# Nanobody side chains at a nucleotidyl transferase surface

The target is a bacterial polymerase nucleotidyl transferase domain-containing protein.

Target sequence: MRLEDVRRILAENKAELKAQGVKSLAVFGSVARGDSGPGSDVDLIGEFERPFGLFRFVEVKQYLGRILGCPVDLVTEDSLHPALRDTILSEAVRAASGLAFPHRRYPGGN

Starting nanobody, numbered sequentially rather than by an antibody scheme: QVQLQESGGGLVQAGGSLRLSCAASGNIYRLNILGWYRQAPGKEREFVAAINFGGETEYADSVKGRFTISRDNAKNTVYLQMNSLKPEDTAVYYCASLDGRYWGQGTQVTVSS

A model of the two together, with the target as the first chain:
Amino acid sequence: MRLEDVRRILAENKAELKAQGVKSLAVFGSVARGDSGPGSDVDLIGEFERPFGLFRFVEVKQYLGRILGCPVDLVTEDSLHPALRDTILSEAVRAASGLAFPHRRYPGGN
Amino acid sequence: QVQLQESGGGLVQAGGSLRLSCAASGNIYRLNILGWYRQAPGKEREFVAAINFGGETEYADSVKGRFTISRDNAKNTVYLQMNSLKPEDTAVYYCASLDGRYWGQGTQVTVSS
Repeated sequence: MRLEDVRRILAENKAELKAQGVKSLAVFGSVARGDSGPGSDVDLIGEFERPFGLFRFVEVKQYLGRILGCPVDLVTEDSLHPALRDTILSEAVRAASGLAFPHRRYPGGN
Repeated sequence: QVQLQESGGGLVQAGGSLRLSCAASGNIYRLNILGWYRQAPGKEREFVAAINFGGETEYADSVKGRFTISRDNAKNTVYLQMNSLKPEDTAVYYCASLDGRYWGQGTQVTVSS
């Protein structure tokens, strides 16, 4: 699975991802590095509406596996294993978001 | 590629306490959300508690306030502290991933009156 394929599939399913409470998704691991092969997992880090809960998280992970057609590992920034945090955040490449703007502006600024 | 090994089960009197451990090994990305299920004779397996790497937890209503799940990420071990035990807590307790993909062999907890 290539990054472009992940982005396309996530875009095709954006409305359902938003309905399940997904605010954004980024890819890390082999797909983000461009060294994935057939049968590689897709590693995703996500941002979700709060509160989310662990059961909803598992449901989203399983949904992502269905639409991508491959195993998915899903994490959040708040739930990263400390030993993996810097590696994951340095690799992460945006794959889907819930808003048209790429980032928020500060309140009261410009 | 993921193995889960429970320990700490046994016989305890009602009102007593017991601490279960689940040692996890294998692919760390797949160890994010671990927890405990239990199955009493003649009953369906039921959810008890779960925890992720960040310390977020879920509990079944029947154990809230009495059981505490915790984890030591350095040891890849999840614990279930069971206090104020009741005969109704008697079951085989299984460590499992919350998505149901990986299961331990189970450990027996018996609470006598």

All structures and binding outcomes here are computed, not measured in an experiment.

## 1. Leu98 to Tyr

In the binder's CDR3, Leu98 rests against target Leu54, Phe55 and Val58. With Tyr, computed binding falls sharply from the starting design, which remains the baseline. No reliable pose emerges; the larger ring may not fit this hydrophobic patch.

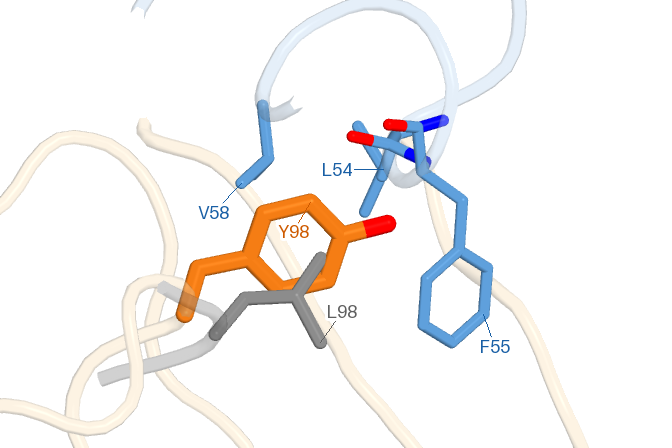
Leu98 (gray) to Tyr (orange), laid onto the earlier pose, with target Leu54, Phe55 and Val58 in blue. Dashes in these pictures mark polar contacts in a single prediction; the text goes by what most predictions agree on, which may be fewer bonds.

## 2. Gly54 to Pro

The binder's Gly54, in CDR2, only grazes target Asp78 and Ser79. Computed binding hardly moves. Pro sits against both, but contacts elsewhere disappear, including binder Glu58's hydrogen bond to the target's Leu54 backbone, perhaps cancelling the gain.

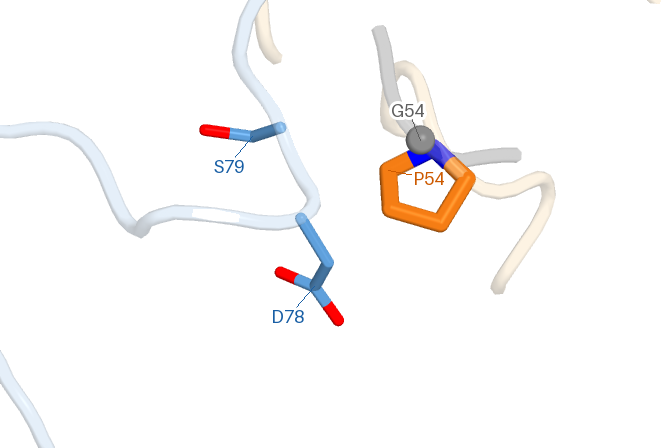
Gly54 to Pro, beside target Asp78 and Ser79.

## 3. Ile51 to Val, Asn52 to Glu, Gly54 to Arg, Thr57 to Met

Within CDR2, Asn52 lies against target Leu54, which binder Ile51 and Thr57 just brush; binder Gly54 skims target Asp78 and Ser79. The combination is expected to hurt badly. Its pose is uncertain. A charge beside the target's leucine could be costly, but no change can be singled out.

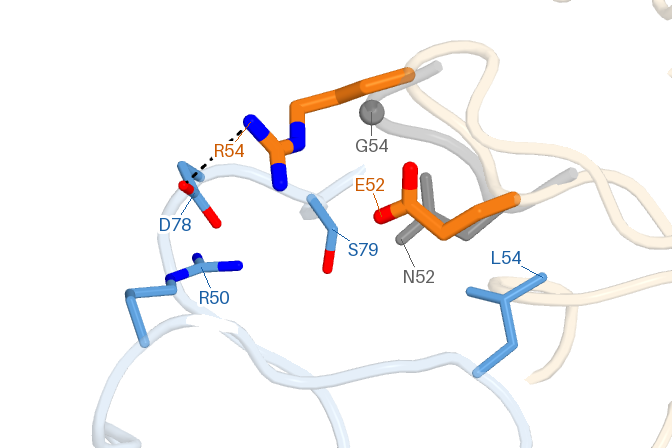
Gly54 to Arg and Asn52 to Glu, with target Arg50, Leu54, Asp78 and Ser79.

## 4. Thr57 to Met

Binder Thr57, marginally in contact with target Leu54, now changes alone. Computed binding stays about level. Met makes equally little contact, so this change alone is unlikely to explain the preceding drop.

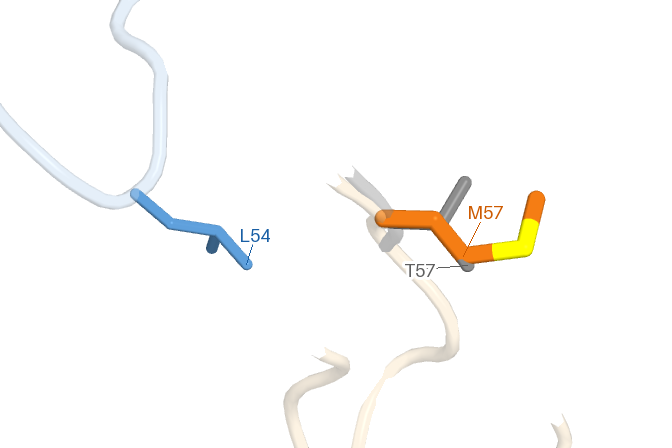
Thr57 to Met, near target Leu54.

## 5. Phe53 to Asn

CDR2's Phe53 leans on target Leu80 and His81. Asn is expected to make little difference. It meets target Ser79 instead and hydrogen-bonds to its backbone, which may compensate for the lost ring.

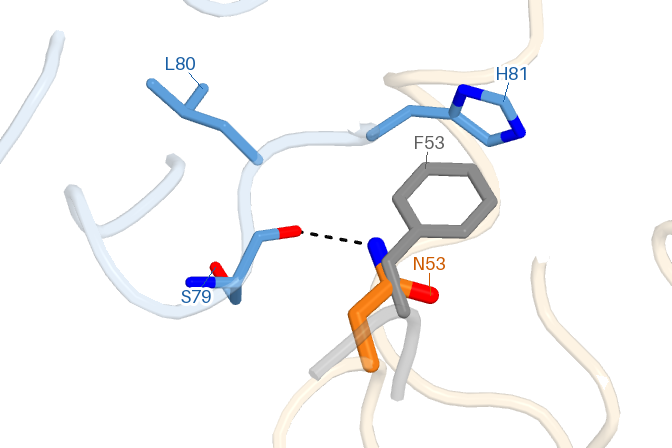
Phe53 to Asn, with target Ser79, Leu80 and His81.

## 6. Ile33 to Phe, Phe53 to His, Thr57 to Phe, Glu58 to Met

CDR1's Ile33 touches target Leu54 and Phe57. In CDR2, Phe53 meets target Leu80 and His81, Thr57 grazes target Leu54, and Glu58 contacts target Leu54 and Phe55, hydrogen-bonding to the former's backbone. Computed binding goes down steeply, and no dependable pose remains. Crowding by the new ring at position 33 is one possible cause.

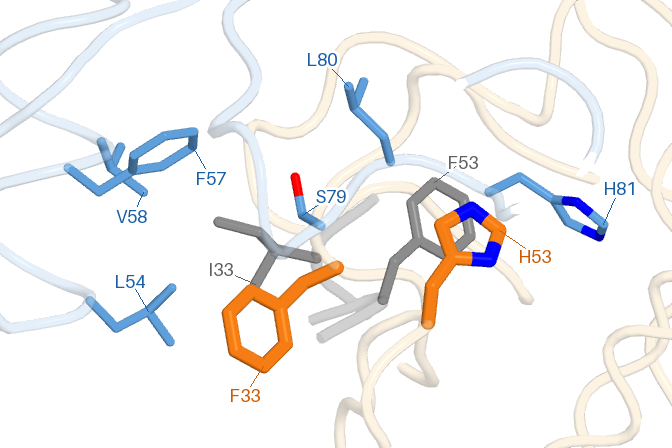
Phe53 to His and Ile33 to Phe, with target residues including Leu54, Phe57, Leu80 and His81.

## 7. Arg30 to Lys, Asn32 to Pro, Phe53 to Val, Gly100 to Lys

In CDR1, Arg30 forms a salt bridge with target Asp41, while Asn32 brushes target Phe57, Leu74 and Ser79. Binder Phe53 contacts target Leu80 and His81, and CDR3's Gly100 has no stable partner. Together the changes are expected to help, and all four enter the baseline.

Lys30 bridges both Asp41 and Asp73 of the target, Pro32 settles against target Phe57, and Val53 meets target Ser79; Lys100 finds no partner. Binder Asp99 gains contact with target Val58, although CDR1 leaves target Leu84 and binder Glu58 loses its hydrogen bond. Fuller charge pairing and proline packing plausibly contribute, but the credit belongs to the set.

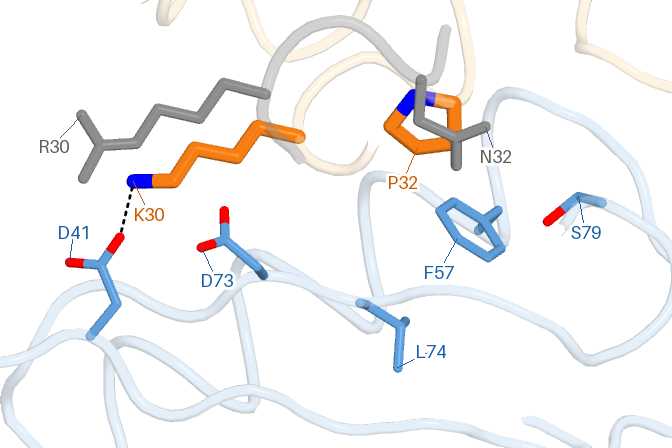
Arg30 to Lys and Asn32 to Pro, with target Asp41, Phe57, Asp73, Leu74 and Ser79.

## 8. Ile28 to Thr

CDR1's Ile28 rests on target His81. The change leaves computed binding essentially unchanged and is not kept. Thr makes no lasting contact, suggesting that this interaction is dispensable.

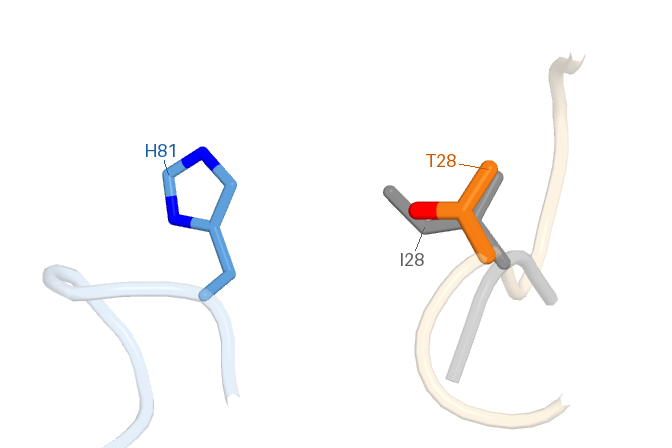
Ile28 to Thr, near target His81.

## 9. Asp99 to Asn

CDR3's Asp99 touches target Val58 and forms a salt bridge with target Lys61. A large fall in computed binding follows, with no trustworthy pose. Because Asn keeps the size but removes the charge, the salt bridge is probably important.

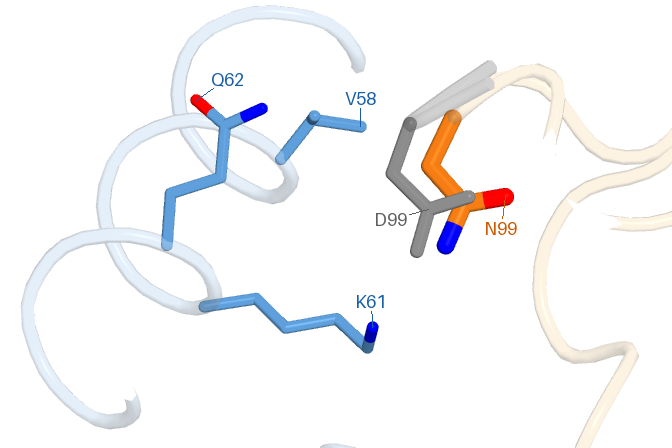
Asp99 to Asn, with target Val58, Lys61 and Gln62.

## 10. Leu98 to Asn

Binder Leu98 still sits against target Leu54, Phe55 and Val58. Asn is expected to hurt greatly, and the binder cannot be placed reliably. A polar amide likely suits this greasy patch poorly; taken with Tyr, it suggests that both shape and hydrophobicity matter.

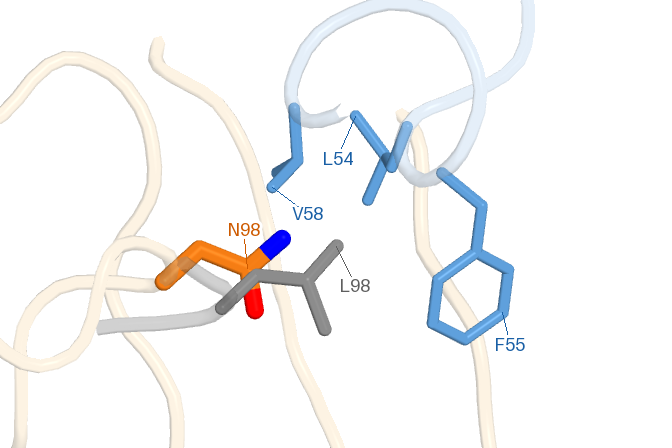
Leu98 to Asn, with target Leu54, Phe55 and Val58.

## 11. Lys30 to Gly, Ile33 to Asp, Thr57 to Asp, Glu58 to Tyr

Binder Lys30 pairs with target Asp41 and Asp73. Binder Ile33, Glu58 and, faintly, Thr57 touch target Leu54, with the first two also reaching target Phe57 and Phe55, respectively. Computed binding drops far below the baseline.

The pose shifts. Gly30 has no salt bridges, Asp33 puts a charge against target Phe57, and the binder's framework Phe47 leaves target Phe55. New contacts, including Tyr58's hydrogen bond to the target's Leu54 backbone, apparently cannot compensate.

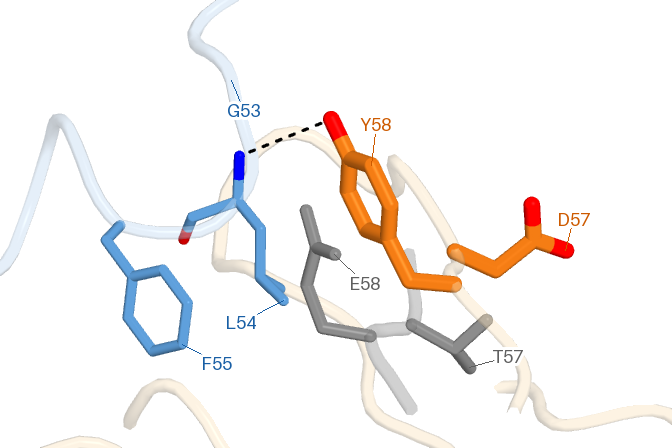
Glu58 to Tyr and Thr57 to Asp, with target Gly53, Leu54 and Phe55.

## 12. Val53 to Ile, Glu58 to Asp, Leu98 to Ile, Arg101 to Trp

Binder Val53 meets target Ser79, and binder Glu58 and Leu98 share target Leu54 and Phe55. CDR3's Arg101 bridges target Asp41 and Asp73, though close to the target's positive Lys61. These changes are expected to hurt severely, leaving no credible pose. Lost salt bridges or altered branching at position 98 could each be responsible.

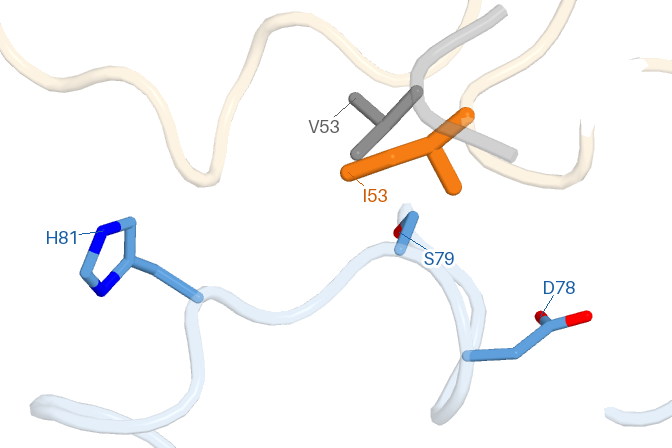
Val53 to Ile, with target Asp78, Ser79 and His81.

## 13. Lys30 to Asp

This change reverses the charge of binder Lys30, the partner of target Asp41 and Asp73. Computed binding goes down heavily. Asp30 lies near target Asp73, so repulsion likely replaces attraction, and binder Pro32 loses contact with target Phe57.

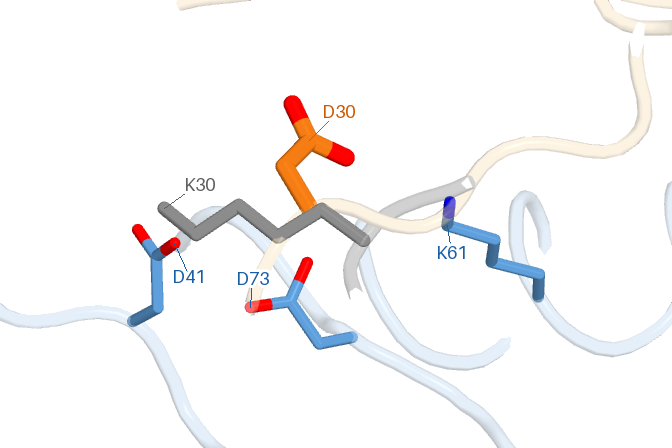
Lys30 to Asp, with target Asp41, Lys61 and Asp73.

## 14. Gly54 to Pro

In the current baseline, binder Gly54 has no persistent target contact. Computed binding goes up, and Pro is carried forward. It rests against target Asp78 and may stiffen CDR2. Unlike in variant 2, no contacts are lost elsewhere, which could explain the different outcome.

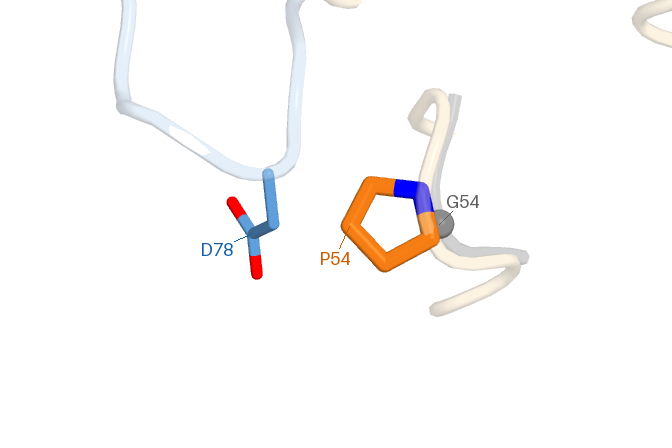
Gly54 to Pro, beside target Asp78.

## 15. Ile33 to Tyr, Asn52 to Ser, Thr57 to Met, Asp99 to Gln

Binder Ile33, Asn52 and, marginally, Thr57 gather around target Leu54, while binder Asp99 engages target Val58 and Lys61. Computed binding plunges, and the pose is unresolved. Neutralizing position 99 is a likely cause, given variant 9, though bulk at position 33 may add to it.

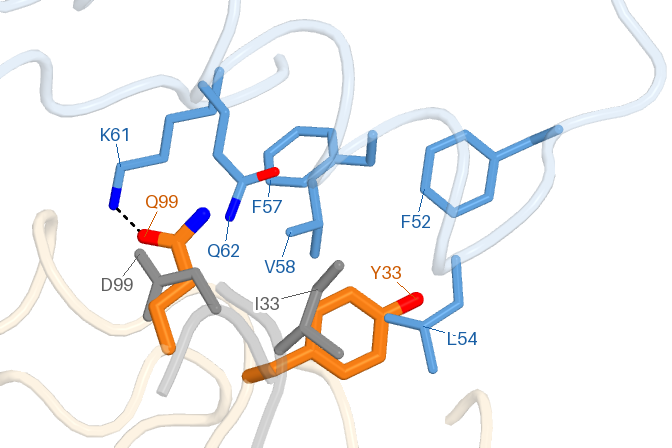
Asp99 to Gln and Ile33 to Tyr, with target residues including Leu54, Phe57, Val58 and Lys61.

## 16. Ile28 to Thr

Binder Ile28 by now makes no consistent contact with the target. Thr is expected to help, and it joins the baseline. It has no stable partner either, so the contacts do not explain the gain.

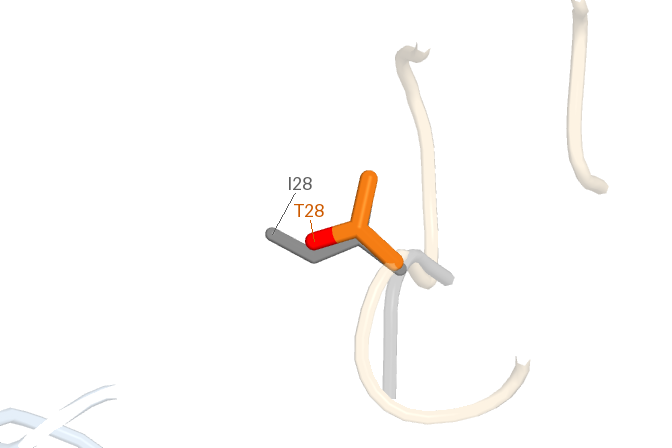
Ile28 to Thr, with no target residue close enough to draw.

## What this target wants from a binder

Variant 16 is the overall best, with computed binding far above the start. It carries Ile28 to Thr, Arg30 to Lys, Asn32 to Pro, Phe53 to Val, Gly54 to Pro and Gly100 to Lys.

Final sequence: QVQLQESGGGLVQAGGSLRLSCAASGNTYKLPILGWYRQAPGKEREFVAAINVPGETEYADSVKGRFTISRDNAKNTVYLQMNSLKPEDTAVYYCASLDKRYWGQGTQVTVSS

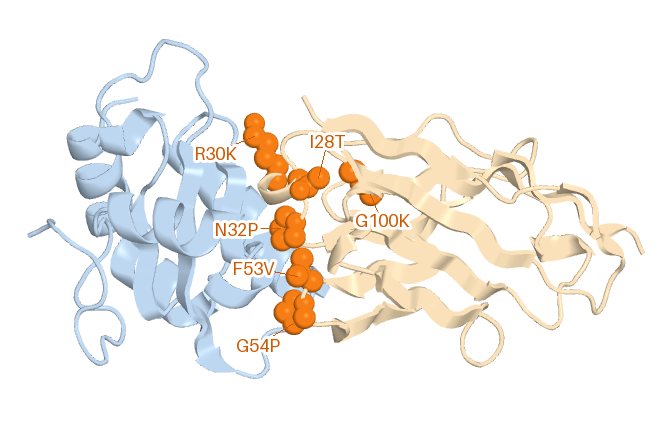
The final complex, with the target pale blue, the binder pale orange and the changed side chains as orange spheres.

The predictions favor a close, largely hydrophobic fit over the target's helical Leu54, Phe55, Phe57 and Val58. Binder Leu98, Ile33, Pro32 and Phe47 supply it, supported by Asn52 and Glu58. They also favor complementary charges: binder Asp99 opposite target Lys61, and positive side chains at binder position 30, and probably 101, opposite target Asp41 and Asp73.

Binder positions 53 and 57 tolerate some variation, while Pro54 and Thr28 are expected to help only in the later backgrounds. In the binder, the predictions argue against Tyr or Asn at 98, a neutral residue at 99 and an acid at 30. Aromatic or charged residues at 33 also look risky, though they appear only alongside other changes.